# Fitting a minibinder to the terminase small subunit

The starting design is a helical minibinder of 82 residues that lays its first two helices against helices of its target, the terminase small subunit from Alphaproteobacteria.

Target: MNDRMLNDAQNLKKLIREAEALADESMIAFSRLKQAMLAARQNPEVEVVDGQRALMRLNQAEGHAMAMSTTLLRVHDELSKIAREKMGGDDTIPTEVPAAIFAADADELVQPVTANG

Starting binder: SIRELYRELIDLVNQGVGLFIATGNVELVKRYLDLYEKIVKAAGLSDDEEAALKAEIEAQRAFAKELEEEMAAAAEEDEDDD

This is the structural model for those sequences.
Amino acid sequence: MNDRMLNDAQNLKKLIREAEALADESMIAFSRLKQAMLAARQNPEVEVVDGQRALMRLNQAEGHAMAMSTTLLRVHDELSKIAREKMGGDDTIPTEVPAAIFAADADELVQPVTANG
Amino acid sequence: SIRELYRELIDLVNQGVGLFIATGNVELVKRYLDLYEKIVKAAGLSDDEEAALKAEIEAQRAFAKELEEEMAAAAEEDEDDD
């Protein structure tokens, strides 16, 4: 149970990171598609029918990708809390392992910005 | 709990696949379905639940393949315009 639970948590973290990256890539792709759709609508040589409906559905897909990204941040935080509870609360915290976990999260989520200071 | 977090991921990705299909980006849809399957396999679901979700994933993969073929046929039709 203990080893299996730790394995499940590590697997979940990897899956969360995959989902986060995919949501970002989706929003980039949708933004490019929206630009192309609007350019086509402004082109007088192109007859666009149902263009507004297509834009509305694209906006809904973008909204879901953004909501997915937001939910994944909360799920990620909750998983980190569970991991800290399993290792923290006693003087036996192996800083090497928890530090590596926290460092990976910090480096991946936020790039260091000089203006941060 | 971890089981609840897995179920949240399942629900989130399942809801999104249909909306992403509507955008016509078949490559992204395939990547979402691959991720969905990974989550389902890792979630520790009952055999019946896992089998039902895998069947749904396979049905959506088949649909995405048909959509890709339709898009390829539409592109060929454009080229064959005399």
């Amino acid at each position: 149970m203990n080893d299996r639970m730790l394995n499940d948590a590590q697997n979940l973290k990897k899956l969360i990171r995959e989902a986060e990256a995919l949501a970002d890539e989706s929003m980039i792709a949708f933004s490019r598609l929206k630009q192309a759709m609007l350019a086509a609508r402004q082109n007088p040589e192109v007859e666009v029918v149902d263009g507004q409906r297509a834009l509305m559905r694209l906006n809904q897909a973008e909204g879901h990708a953004m909501a997915m990204s937001t939910t994944l941040l909360r799920v990620h935080d909750e998983l980190s809390k569970i991991a800290r509870e399993k290792m923290g609360g006693d003087d036996t915290i192996p800083t090497e392992v928890p530090a590596a976990i926290f460092a990976a999260d910090a480096d991946e989520l936020v790039q260091p910005v000089t203006a941060n200071g | 709990s971890i089981r609840e977090l897995y179920r949240e991921l399942i629900d989130l990705v399942n809801q999104g696949v249909g909306l992403f299909i509507a955008t016509g980006n078949v490559e992204l849809v395939k990547r979402y379905l691959d991720l969905y399957e990974k989550i389902v396999k890792a979630a520790g679901l009952s055999d019946d639940e896992e089998a039902a979700l895998k069947a749904e994933i396979e049905a959506q993969r088949a649909f995405a393949k048909e959509l890709e073929e339709e898009m390829a046929a539409a592109a060929e039709e454009d080229e064959d315009d005399d």

On binder helix 1, L5, L9 and L12 meet largely nonpolar surface, Y6 hydrogen-bonds to the target backbone, and F20 and T23 rest against target F30. On helix 2, Y32 hydrogen-bonds to target S26, while R31 and K38 pair with target E25 and E18. All structures and changes in binding here are computed, not measured.

Substitutions are always in the binder. Each design builds on the reference, the best design so far.

## 1. L28D

Is the L28D variant predicted to bind less or more avidly than the reference?

Result: Far less avidly. Binder L28, on helix 2, lies against target S26; with aspartate, no reliable binding arrangement emerges. Partly burying a charge is a plausible cost.

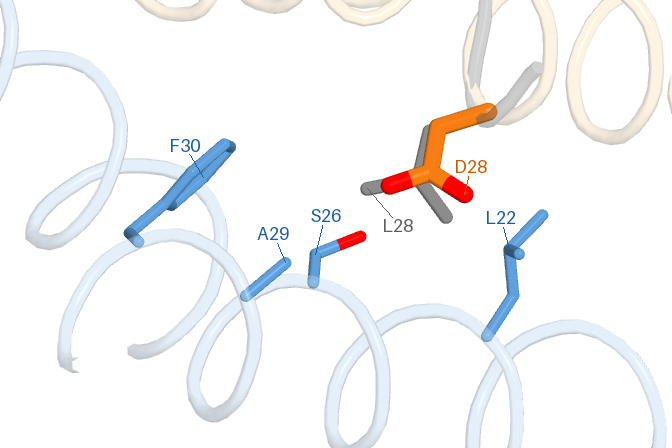
L28D overlaid on the reference pose, with the old side chain gray, the new one orange, and target L22, S26, A29 and F30 blue. These views use one predicted model apiece and draw its polar contacts as dashes; only those that persist from model to model count as bonds in the text.

## 2. G16A+T23L

Does G16A+T23L lose or gain predicted affinity?

Result: Neither, so the reference stands. On helix 1, A16 grazes target M68, and L23 keeps threonine's contact with target F30. Backbone hydrogen bonds to target H64 disappear, perhaps offset by new packing against target L15 and S26.

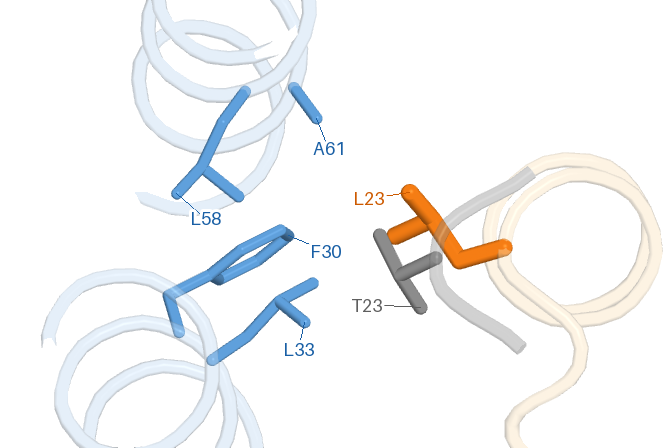
T23L beside target F30, L33, L58 and A61.

## 3. I39V

With I39V, is modelled binding tightened or loosened?

Result: Tightened, and this design becomes the reference. Valine, one carbon smaller, still touches target L15 from helix 2. Binder L9 gains target L15 and I16, and binder E8 gains target V75, although the hydrogen bonds to target H64 go. The trim may let the helices settle differently.

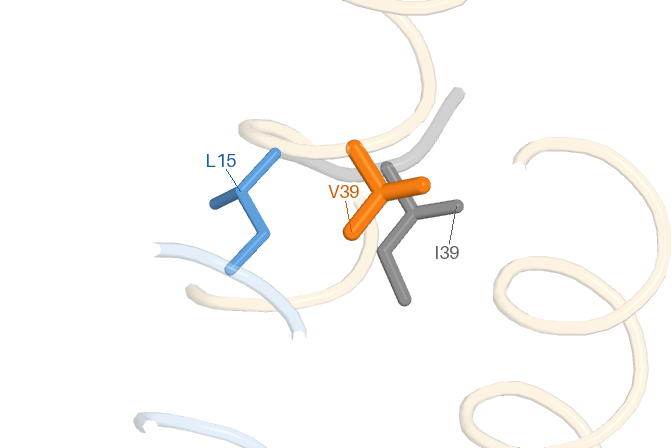
I39V beside target L15.

## 4. L28I+Y32R

What is the expected binding outcome of L28I+Y32R?

Result: Likely much impaired. In the reference, binder L28 only skims the target, but Y32 contacts target L22 and M68 and hydrogen-bonds to S26. The variant has no dependable placement. Trading that ring for a charge is the likelier cause, though neither substitution is isolated.

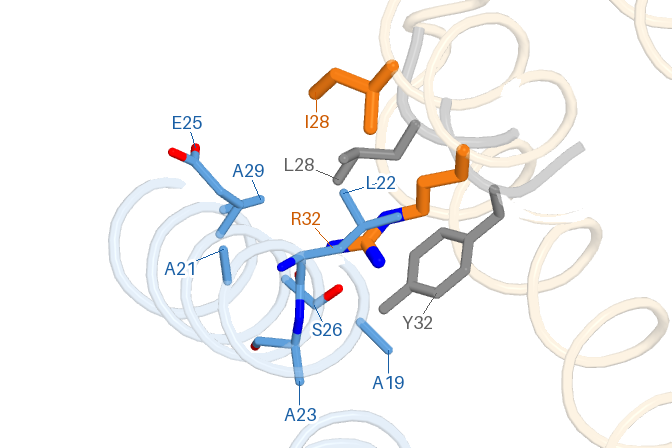
L28I+Y32R overlaid on the reference pose near target L22, A23, S26 and A29.

## 5. R31L

Can R31L be regarded as beneficial for predicted binding?

Result: No, it is strongly detrimental. Binder R31 leans on target L22 from helix 2, and the leucine variant finds no convincing fit. Arginine may suit this site by combining a nonpolar stem with a water-friendly tip.

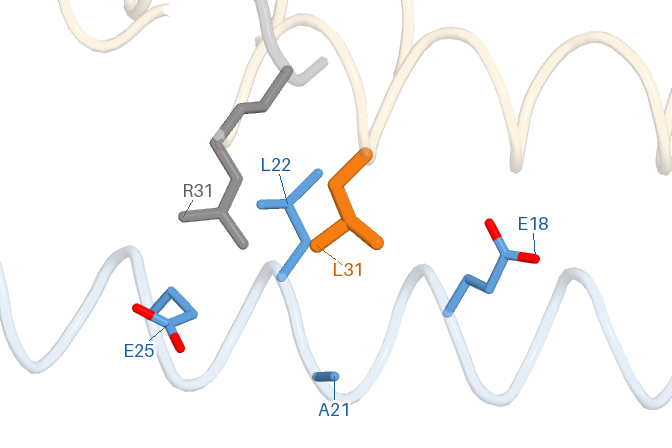
R31L overlaid on the reference pose near target E18, L22 and E25.

## 6. L5N+R31W

Suppose someone swaps in L5N+R31W. Is that a predicted upgrade?

Result: No, a large downgrade. Binder L5 normally nestles among target L12, V75, E78 and L79. Asparagine brings a polar amide to this greasy patch, while tryptophan replaces the arginine beside target L22. The complex becomes uncertain, and either substitution could be responsible.

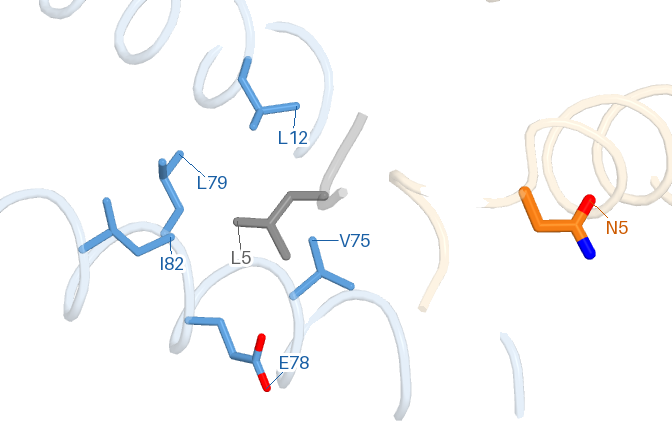
L5N overlaid on the reference pose among target L12, V75, E78 and L79.

## 7. L5F

Should we expect the L5F variant to bind less or more avidly?

Result: Far less avidly. Phenylalanine keeps leucine's partners and adds target I82, but binder L9 loses target I16. The ring may be too bulky for helix 1 to sit well: an added contact need not mean a better fit.

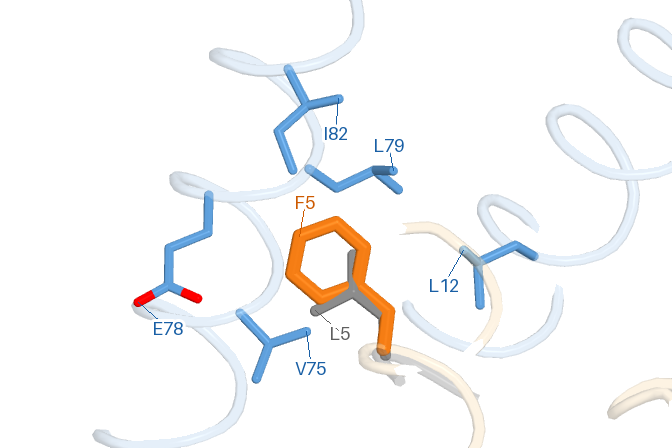
L5F among target L12, V75, E78, L79 and I82.

## 8. L12F+Y32W

Does computed affinity fall or rise with L12F+Y32W?

Result: It falls sharply. Binder F12 keeps target M68 and L72 but exchanges T71 for A19. Binder W32 keeps its hydrogen bond to target S26, loses the one to the L22 backbone, and exchanges M68 for A23. Two enlarged side chains near target M68 may crowd the interface.

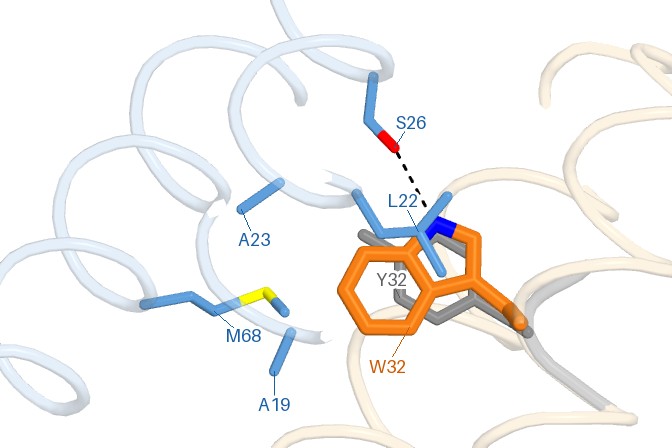
Y32W beside target L22, A23, S26 and M68.

## 9. L5R

With L5R, is predicted binding tightened or loosened?

Result: Greatly loosened, by the look of it. Arginine still reaches target L12 and V75 but gives up E78 and L79, forming no salt bridge. Together, the substitutions here suggest that the pocket needs both leucine's size and its nonpolar character.

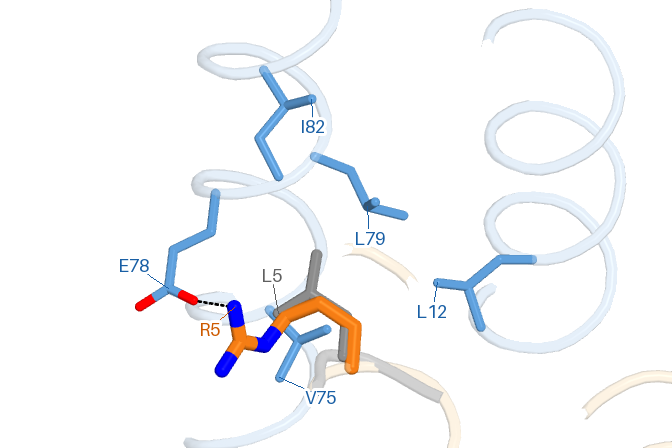
L5R among target L12, V75, E78 and L79.

## 10. S1D

What binding outcome is expected from S1D?

Result: Likely impaired. The binder's first residue, in a loop, only brushes target I82 as either serine or aspartate. The contacts do not explain the loss.

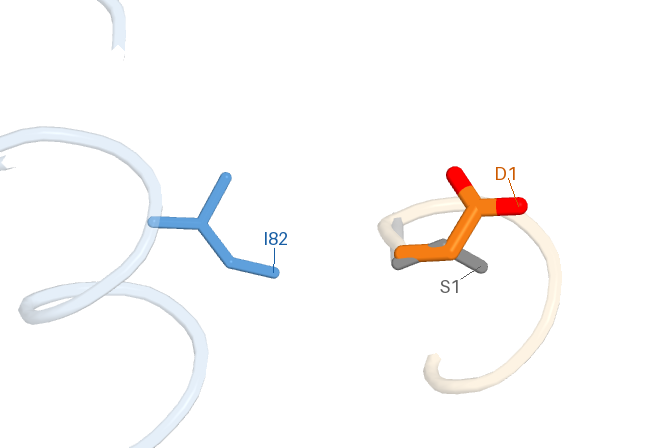
S1D beside target I82.

## 11. F20T+T23V

Is F20T+T23V beneficial for modelled engagement of the target?

Result: Yes, and both substitutions join I39V in the reference. On helix 1, T20 largely gives up phenylalanine's contacts with target S26 and F30, while V23 stays against F30. Binder L19 gains target A65, binder L28 settles on target S26, and binder Y32 adds a hydrogen bond to the target A23 backbone. Less bulk and a nonpolar valine may together allow closer seating.

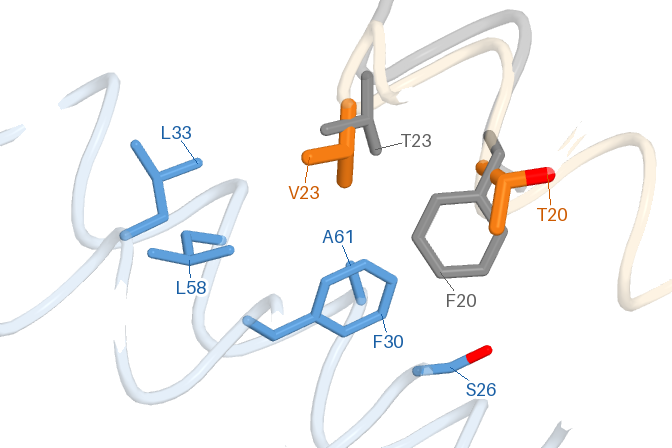
F20T+T23V beside target S26, F30, L33, L58 and A61.

## 12. Y6F+Y32W

Suppose we swap in Y6F+Y32W. Would predicted binding get an upgrade?

Result: No, more of a wash, and the reference stays. Lacking a hydroxyl, binder F6 loses its hydrogen bonds to the backbone of target D8 and L12 but still rests on L12. Binder W32 also loses backbone bonds, yet retains target L22, M68 and the S26 bond. Aromatic packing may matter more than those backbone bonds.

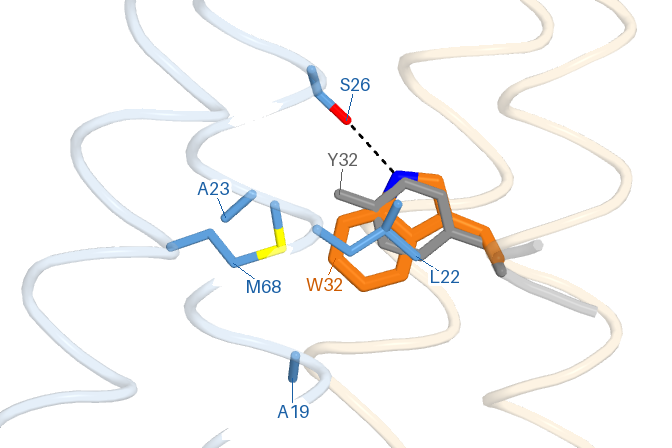
Y32W beside target A19, L22, A23, S26 and M68.

## 13. S1A+L9G

Is the S1A+L9G variant computed to bind less or more avidly?

Result: Far less avidly. Binder A1 gives up only a faint touch on target I82. Glycine removes the side chain covering target L15 and I16, and binder L5 and Y6 each lose an interaction with target L12. A cavity and a floppier helix 1 are plausible causes, though L9G is not tested alone.

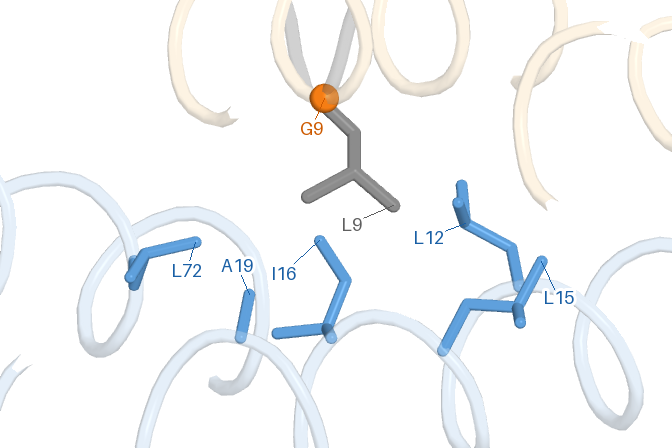
L9G among target L12, L15, I16, A19 and L72.

## 14. K38E+D47E

Does K38E+D47E lose or gain predicted affinity?

Result: Neither gain nor loss, and neither substitution is kept. Binder E38 replaces a salt bridge to target E18 with a like charge, while position 47, on helix 3, has no lasting target contact. Water may screen the repulsion.

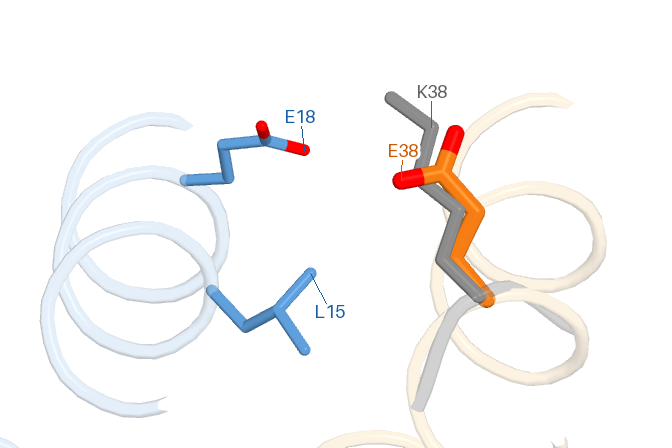
K38E beside target L15 and E18.

## 15. E27D+Y32W

With E27D+Y32W, does modelled binding tighten or loosen?

Result: Seemingly neither, so the reference holds. Binder position 27, on helix 2, stays off the interface, and W32 again keeps its packing and the bond to target S26. This tolerance points toward L12F as the problem in design 8, although the reference has since changed.

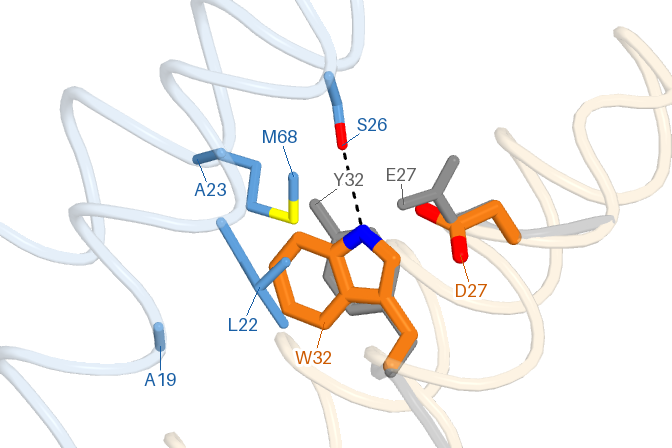
E27D+Y32W with target L22, A23, S26 and M68.

## 16. L12V+G16V

What outcome should we expect for binding with L12V+G16V?

Result: Likely severely impaired. Binder V12 keeps target M68 but loses T71 and L72, while V16 presses on M68, which glycine hardly reaches. Binder L9, L19 and Y32 also lose contacts. Misplaced bulk and valine's modest helix propensity may both contribute.

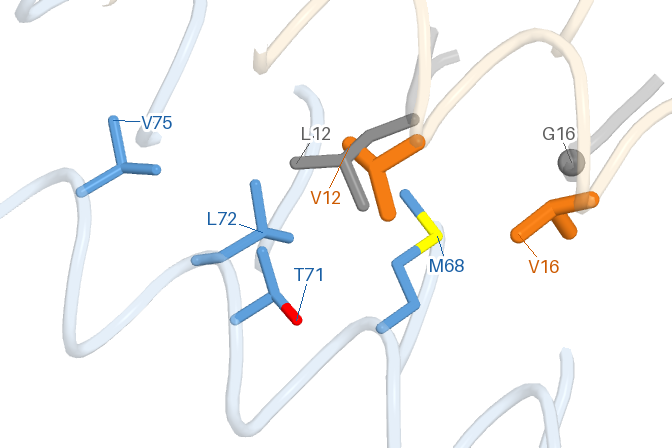
L12V+G16V beside target M68, T71, L72 and V75.

## What the target wants

The best design is design 11, carrying I39V+F20T+T23V. It is predicted to bind far better than the start, with a confidently modelled interface.

Final binder: SIRELYRELIDLVNQGVGLTIAVGNVELVKRYLDLYEKVVKAAGLSDDEEAALKAEIEAQRAFAKELEEEMAAAAEEDEDDD

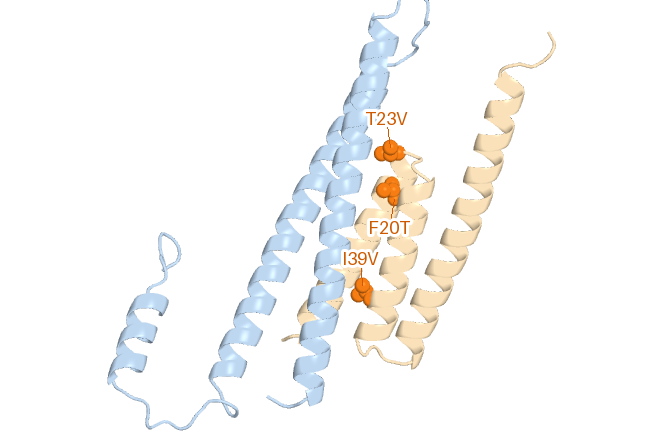
The final complex, with the target pale blue, the binder pale orange, and F20T, T23V and I39V as orange spheres.

The predictions favor leucines at binder positions 5, 9 and 12, covering the nonpolar surface around target L12, L15, I16, M68, L72, V75 and L79. On helix 2, they favor keeping L28 and R31, with tyrosine or tryptophan at 32 to cover target L22 and hydrogen-bond to S26. Toward the ends of the interface they prefer compact side chains: valine at 39, and threonine at 20 paired with valine at 23. The hydroxyl of binder Y6 and the salt bridge from K38 appear dispensable.

They disfavor aspartate at binder positions 1 and 28, leucine at 31, and charge or extra bulk at 5. On the less direct evidence of paired substitutions, they also argue against stripping the side chain from 9, resizing 12, or putting arginine at 32.